Side-chain swaps in a minibinder against VPS25

The target is VPS25, a subunit of the ESCRT-II complex, from Dothideomycetes: MESPLPAPTTCLTPQPTPLPTAQPPPSQSPTFTFPSHFSFPPFFTLQPNLTTLSRQLALWSTLIQTYTASQHIFRLSLSDAPSSPLFHNPSIARRLDLLSIRRVFDYMTSAEGDRRAEWVLPGSVSSRKKVEASAIPNEQKNQVVVWWRRPEEWADAIYGWVDGTGQRGSVLTVYELRESEEVKGQEWVGMDEELFRRCLEVLVKREKAQVFGEVEGAGVKFF

The starting design is an 88-residue minibinder: MSELQKELKKVFDEIFKEMEEFADAVKEDPLEVLQALINFVKKISGNDKLAEKLFEDMKKVIEKYPGDIPKQVKEHRELVDKYVPKFN

Structure prediction before any mutation:
């Protein structure tokens, strides 16, 4: 007799219905596959021809976004990036080196790259003015935020969930929105508080939310 | 048409389009590109012998048209049309 428990832990009760937690969230789907160009060795050498380079950077941006979405990654450290599965294909003995990785993220932080990334500057003590990627020394380009969905799109997703669950007018904590059982399976789960609050600020600017209180215990009311 | 044949045709079409677009890089080492492609074919098909026969024919195309990536790709597409139906 097979124990029902060696598969997912869904079997504490007889299973005439699927458990509420048995349905995977869309963002946790295991369906990511690397594109064919990940097996194309020249893909790992940034090209000198500007037209070819532009397409190559766009292909890398798409790959980075789809990979990080599939892994629920919102921040990447570049310290070991050339060895990671995202930038290294061992079956063809090719990897993107660190300088090339930084060049790809520079593209992603720009308007041409659709602002799909942001550099995280070391030692920030206060809010800073926007800094162009070209003004940041390479040795400071060690961590990046990846917006595989923009803050505005995250704001729409959060608001849609609040509205769809009938919770407009209620006060919810930032903790509840990020970690409660009710949000388990939503694509923003795993986003750190700093990035999440930036998404809420989009709703505040749209007059669809108001935030009160301390950072960790902050309450949010949606309209 | 089998799911394997559909996947092979899709991958070949994408790679050949990329070879044409990246022709300057491919010129430097076209054999490396084809070897990576054939290794992929072996992996998803499980038919090493047929993949190696395709690879040998593709090497002859490189030798016939040295440095001419567009002509090489044209011939490679014809080889793939012949070989894909043989993968089951």
């Amino acid at each position: 007799m097979e124990s029902p428990l060696p598969a997912p832990t869904t079997c504490l009760t007889p299973q005439p219905t699927p458990l509420p937690t048995a349905q995977p969230p869309p963002s946790q789907s295991p369906t990511f596959t690397f594109p064919s160009h990940f097996s194309f060795p020249p893909f790992f050498t940034l090209q000198p021809n500007l037209t070819t380079l532009s397409r190559q950077l766009a292909l890398w941006s798409t790959l980075i976004q789809t990979y990080t979405a599939s892994q629920h990654i919102f921040r990447l450290s570049l310290s070991d990036a050339p060895s990671s599965p995202l930038f290294h294909n061992p079956s063809i003995a090719r990897r993107l080196d660190l300088l090339s990785i930084r060049r790809v993220f520079d593209y992603m932080t720009s308007a041409e790259g659709d602002r799909r990334a942001e550099w995280v500057l070391p030692g920030s003590v206060s809010s800073r003015k926007k800094v162009e990627a070209s003004a940041i020394p390479n040795e400071q380009k060690n961590q990046v935020v990846v917006w595989w969905r923009r803050p505005e799109e995250w704001a729409d997703a959060i608001y849609g969930w609040v509205d769809g669950t009938g919770q407009r007018g209620s006060v919810l904590t930032v903790y509840e929105l990020r970690e409660s059982e009710e949000v388990k399976g939503q694509e923003w789960v795993g986003m750190d508080e700093e990035l999440f609050r930036r998404c809420l600020e989009v709703l505040v600017k749209r007059e669809k939310a108001q935030v009160f209180g301390e950072v960790e215990g902050a309450g949010v009311k949606f309209f | 048409m089998s799911e394997l044949q559909k996947e092979l045709k899709k991958v070949f079409d994408e790679i050949f389009k990329e070879m044409e677009e990246f022709a300057d890089a491919v010129k430097e080492d076209p054999l490396e590109v084809l070897q990576a492609l054939i290794n992929f074919v072996k992996k998803i098909s499980g038919n090493d012998k047929l993949a190696e026969k395709l690879f040998e024919d593709m090497k002859k195309v490189i030798e016939k048209y040295p440095g001419d990536i567009p002509k090489q790709v044209k011939e490679h597409r014809e080889l793939v049309d012949k070989y894909v139906p043989k993968f089951n």

The site centres on target Phe40, Pro41 and Pro42, a nonpolar patch bordered by Ser36, His37, Ser39, Gln47, Thr52 and Gln56, with positive charges at Arg55 and Arg94. The binder meets it with its first two helices. Both chains start with a phenylalanine at position 40, so take care to keep them apart.

Every complex here is a computed model, and every outcome a prediction rather than a measurement. Each step swaps binder residues in the reference, the best design so far.

Step 1 swaps Lys17 to Glu and Leu34 to Val, and scores far above the starting design. Neither position, on the first and second helix respectively, holds a steady target contact before or after, so contacts do not explain the gain. Altered overall charge or helix packing might contribute. Both swaps enter the reference.

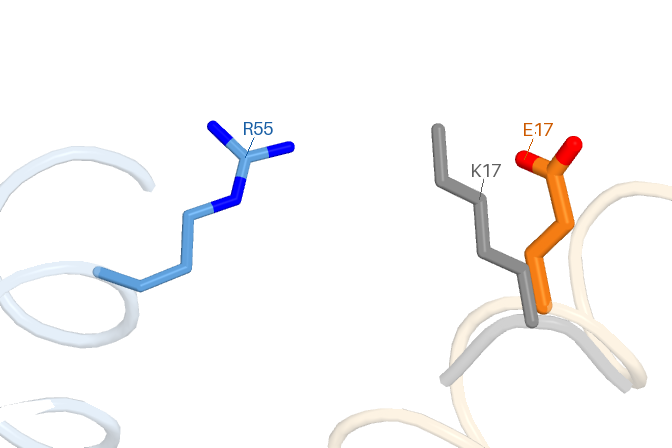
Lys17 to Glu is shown with target Arg55, with the old side chain gray, the new one orange and target residues blue. In every panel, a dashed line is a polar contact in that particular model; the text follows the consensus of the predictions, so the two can differ.

Step 2, Phe22 to Val with Val26 to Leu, is predicted to weaken binding greatly. In the reference, both first-helix residues rest against target Phe40, and the Phe22 ring also reaches target Gln47, Thr52 and Gln56. The variant cannot be placed reliably on the target. Valine probably cannot span that surface, although the larger leucine may share the blame.

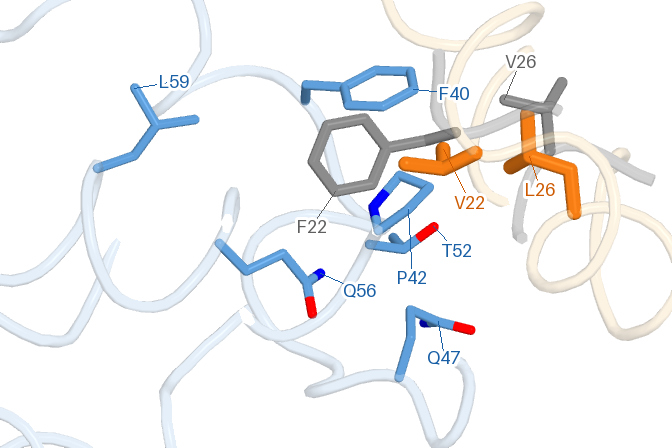
Phe22 to Val and Val26 to Leu are shown with target Phe40, Pro42, Gln47, Thr52 and Gln56.

Step 3 changes Met19 to Lys and Phe22 to Tyr, and predicted affinity is far lower. Both original residues lie against target Phe40, and the new complex is too uncertain to read. A charge or a hydroxyl beside that nonpolar ring could be costly to shield from water, but the two effects are not separated.

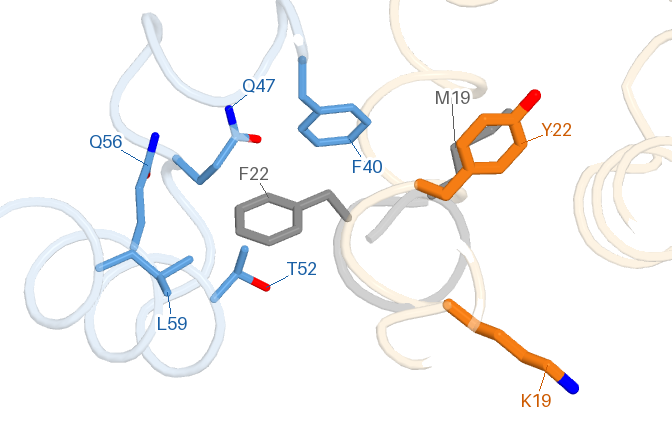
Phe22 to Tyr and Met19 to Lys are overlaid on the reference pose, with target Phe40, Gln47, Thr52 and Gln56.

In step 4, Glu32 to Tyr is predicted to be strongly deleterious. From the second helix, Glu32 leans on target Pro41 and forms a salt bridge, a pairing of opposite charges, with target Arg94. With tyrosine, no dependable binding arrangement emerges. Either the lost charge or the added bulk could be responsible.

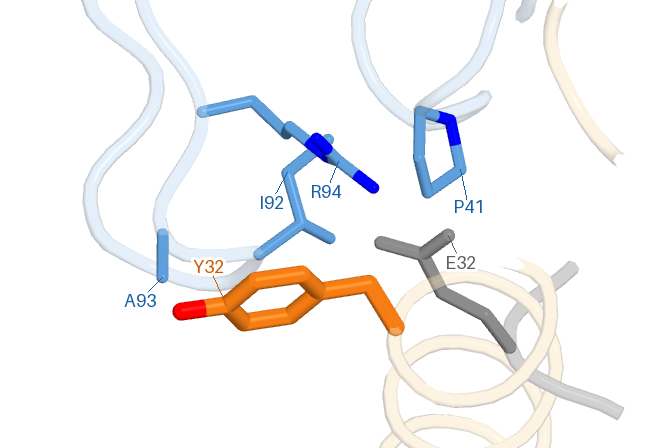
Glu32 to Tyr is shown with target Pro41, Ile92, Ala93 and Arg94.

Step 5, Val26 to Phe, scores far below the reference. Valine sits against target Phe40, whereas the variant has no well-defined placement. The space probably suits only a small nonpolar side chain, a reading consistent with the leucine in step 2.

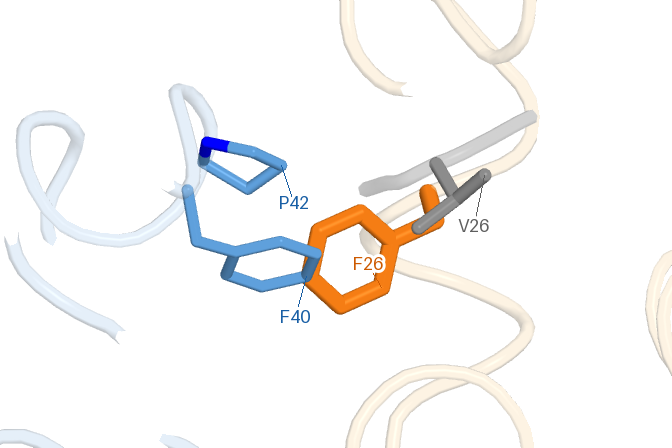
Val26 to Phe is overlaid on the reference pose, with target Phe40 and Pro42.

Step 6 combines Phe22 to Val with Glu32 to Asp and is far inferior by the score. It shortens both the side chain covering target Phe40 and the one reaching target Arg94, and the model gives no trustworthy new contacts. Aspartate preserves the negative charge, but that is not enough in this pairing.

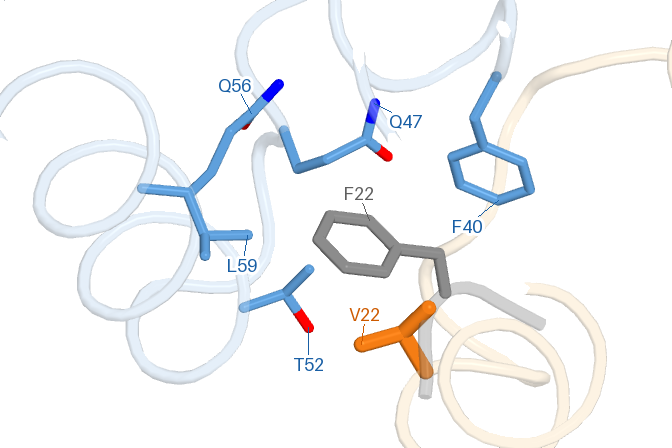
Phe22 to Val is overlaid on the reference pose, with target Phe40, Gln47, Thr52 and Gln56.

Step 7, Glu32 to Gln, is predicted to weaken binding sharply. Glutamine has nearly the shape of glutamate but cannot form the salt bridge to target Arg94, and the binder's placement becomes uncertain. This is a cleaner comparison than tyrosine, and it suggests that the charge itself matters.

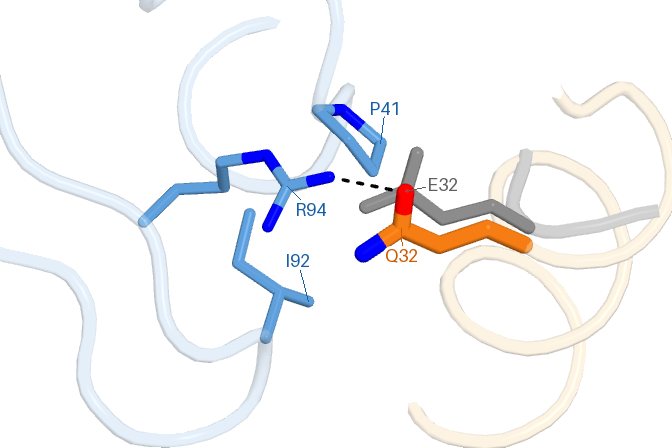
Glu32 to Gln is shown with target Pro41, Ile92 and Arg94.

Step 8 swaps Ile15 to Val and Glu32 to Ala, giving much lower predicted affinity. Ile15, on the first helix, touches target Ser36 and Phe40 in the reference; the variant's contacts cannot be assigned with confidence. Losing the partner for target Arg94 could explain the drop alone, so little can be said about valine at 15.

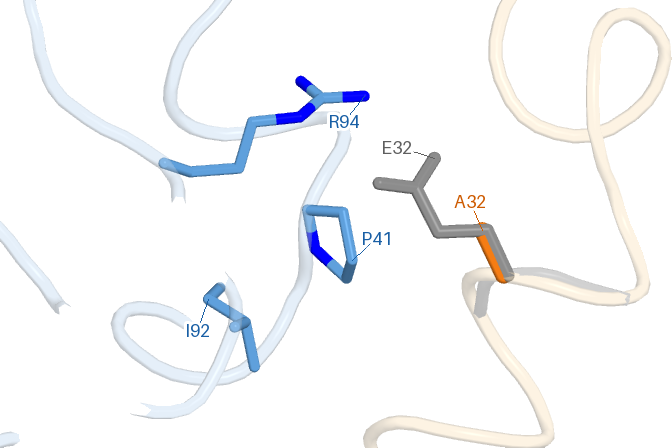
Glu32 to Ala is overlaid on the reference pose, with target Pro41, Ile92 and Arg94.

In step 9, Ile15 to Lys with Ala36 to Ser is predicted to be roughly neutral. Position 15 trades its packing against target Ser36 and Phe40 for a hydrogen bond to the Ser36 backbone. On the second helix, the new serine keeps alanine's contact with target Pro41 and adds a hydrogen bond to the backbone of target Ser39.

Nearby, binder Glu18 replaces Glu14 as a hydrogen-bond partner of target Ser36, and its bond to target His37 shifts to that residue's backbone. The new polar contacts may simply offset what is lost. Neither swap is kept.

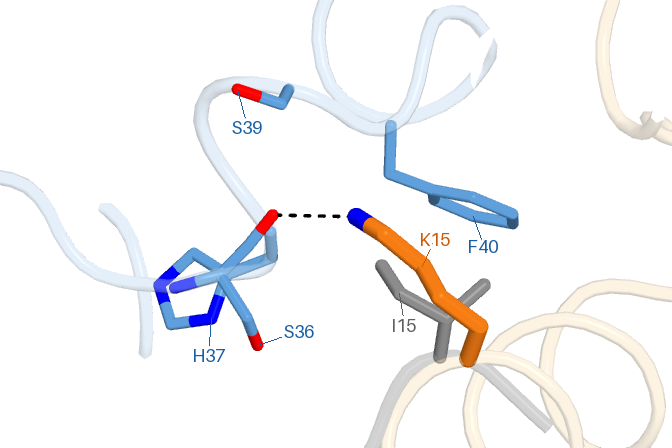
Ile15 to Lys is shown with target Ser36, His37, Ser39 and Phe40.

Step 10 changes the binder's Phe40 to Leu and is predicted to strengthen binding greatly. The second-helix phenylalanine only grazes target Ser39, while leucine settles against target Ser36. Binder Glu18 also gives up a hydrogen bond to target His37 and gains a salt bridge with target Arg55. A smaller, more adaptable side chain may seat the helix better beside these serines. Leu40 joins the reference.

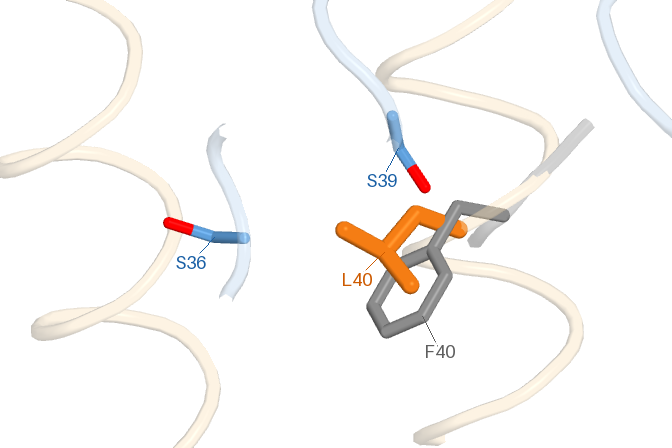
Binder Phe40 to Leu is shown with target Ser36 and Ser39.

Step 11, Met19 to Phe with Val33 to Asp, scores far below the new reference. Phe19 makes fuller contact with target Phe40, which methionine now only brushes. On the second helix, however, Val33 touches both target Phe40 and Pro42, and aspartate retains only Pro42. A charge against this nonpolar patch is a likely cost, though neither swap is tested alone.

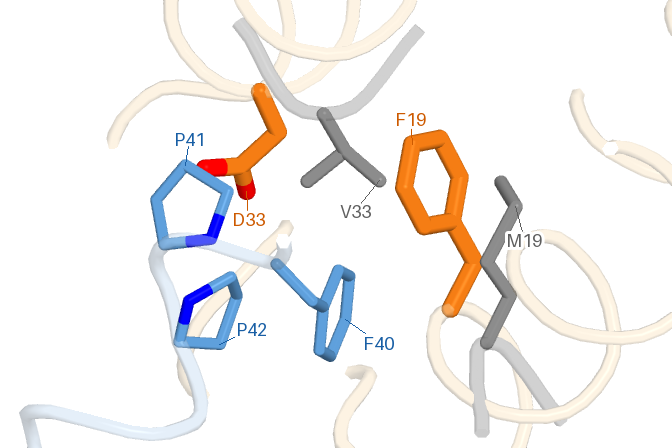
Val33 to Asp and Met19 to Phe are shown with target Phe40, Pro41 and Pro42.

Step 12 pairs Phe22 to Val with Val33 to Ile and is predicted to be highly deleterious. Both reference residues contact target Phe40 and Pro42, and the variant yields no reliable complex. Every pairing that includes Val22 has fared badly, which points toward the missing ring without clearing isoleucine.

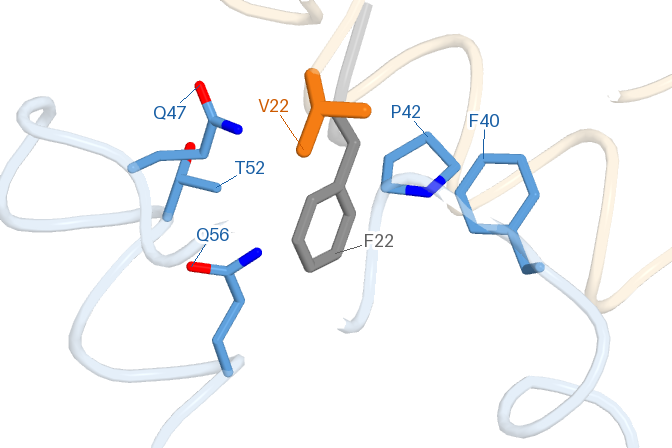
Phe22 to Val is shown with target Phe40, Pro42, Gln47, Thr52 and Gln56.

Step 13, Glu32 to Asp with Val33 to Leu, is far inferior by the score. These neighbours normally cover target Phe40, Pro41 and Pro42 and pair with target Arg94; after the swaps, the binding geometry is unresolved. Each keeps its chemical class, so shape is the likely issue: aspartate may fall short, or leucine may crowd the patch.

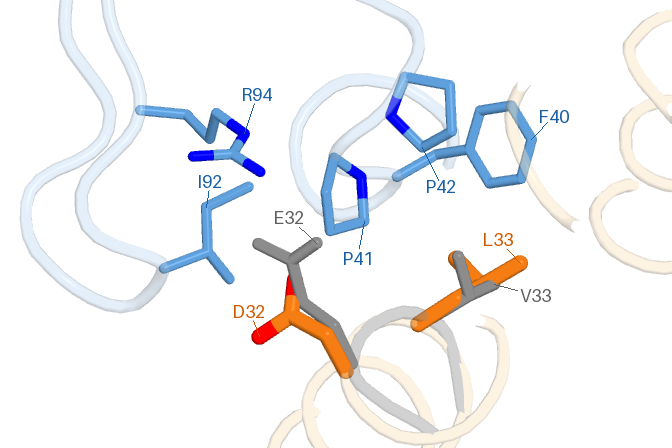
Val33 to Leu and Glu32 to Asp are overlaid on the reference pose, with target Phe40, Pro41, Pro42 and Arg94.

Step 14 swaps Glu7 to Arg and Glu18 to Leu on the first helix, and predicted affinity is higher. Position 7 has no lasting target contact in either form. Leu18 gives up the salt bridge with target Arg55 but lies against target His37 as well as Phe40, and binder Val11 now meets target Ser36.

Nonpolar cover for these rings may be worth more than the bridge, especially as binder Glu21 still pairs with target Arg55. A contribution from Arg7 cannot be excluded, and both swaps are carried forward.

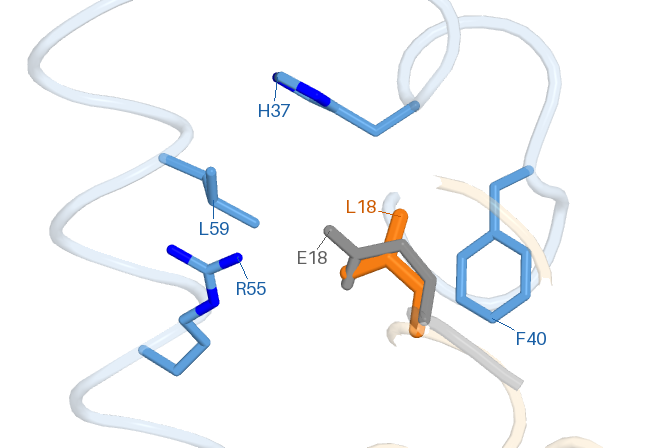
Glu18 to Leu is shown with target His37, Phe40, Arg55 and Leu59.

In step 15, Lys27 to Pro with Leu40 to Lys is predicted to weaken binding. Leu40 now rests against target Ser36 and Ser39, whereas lysine only skims those two and target Phe34 and Pro35. Binder Glu14 gains packing against target Ser36 as Val11 loses it. Position 27 makes no steady target contact either way, but proline can distort a helix, so either swap could be at fault. The reference stands.

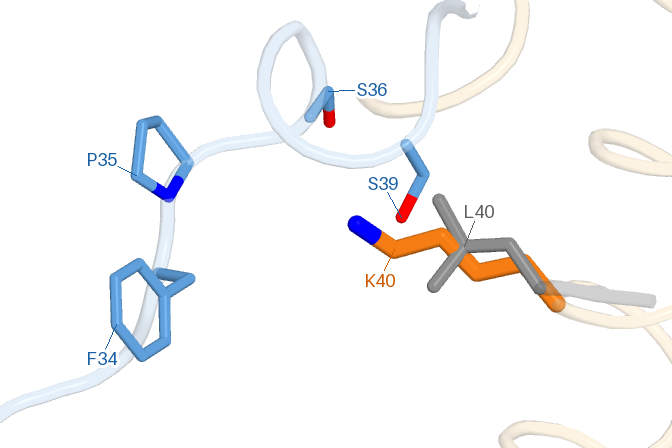
Leu40 to Lys is shown with target Phe34, Pro35, Ser36 and Ser39.

Step 16, Phe22 to Met with Leu40 to Tyr, scores below the reference. Methionine keeps the ring's partners and adds target Pro42, while tyrosine meets the same target serines as leucine. Binder Glu17 gains a salt bridge with target Arg55, and binder Glu21 loses its backbone hydrogen bond to target Thr52. These contacts do not clearly explain the decline. Methionine's flexibility or the return of a ring at 40 may be a cost, and neither is kept.

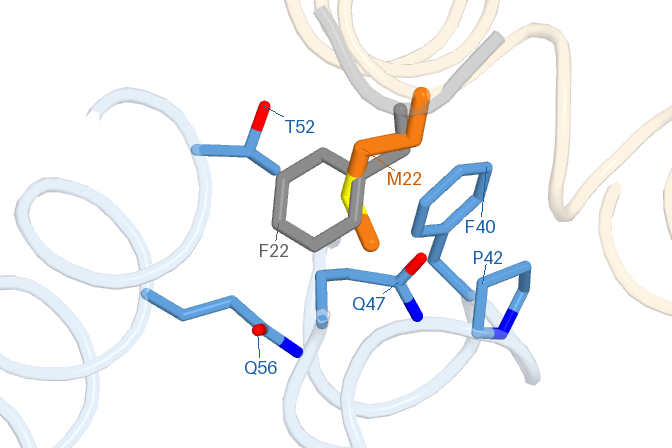
Phe22 to Met is shown with target Phe40, Pro42, Gln47, Thr52 and Gln56.

The best design of the series comes from step 14 and carries Glu7 to Arg, Lys17 to Glu, Glu18 to Leu, Leu34 to Val and Phe40 to Leu. It scores far above the start, and its interface is modelled with confidence.

Its sequence is: MSELQKRLKKVFDEIFELMEEFADAVKEDPLEVVQALINLVKKISGNDKLAEKLFEDMKKVIEKYPGDIPKQVKEHRELVDKYVPKFN

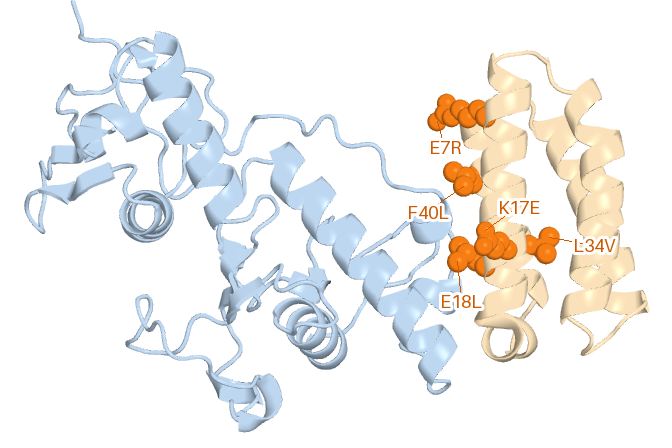
The final complex has the target in pale blue and the binder in pale orange, with side chains that differ from the start as orange spheres.

Against this target, the predictions favor a closely fitted nonpolar surface around target Phe40, Pro41 and Pro42. Binder Phe22 supplies a broad ring, Val26 and Val33 supply compact side chains, and Ile15, Leu18, Ala25 and Ala36 complete the cover. At the border, they favor glutamate at binder position 32 to pair with target Arg94, and leucine at 40 beside target Ser36 and Ser39. Binder Glu14 and Glu21 add polar links to target Ser36 and Arg55, though neither is varied.

The predictions argue most directly against removing the charge at binder position 32 and against phenylalanine at 26 or 40. Paired swaps also suggest avoiding replacements for Phe22, charges at 19, 33 or 40, a shorter acid at 32 and extra bulk at 33.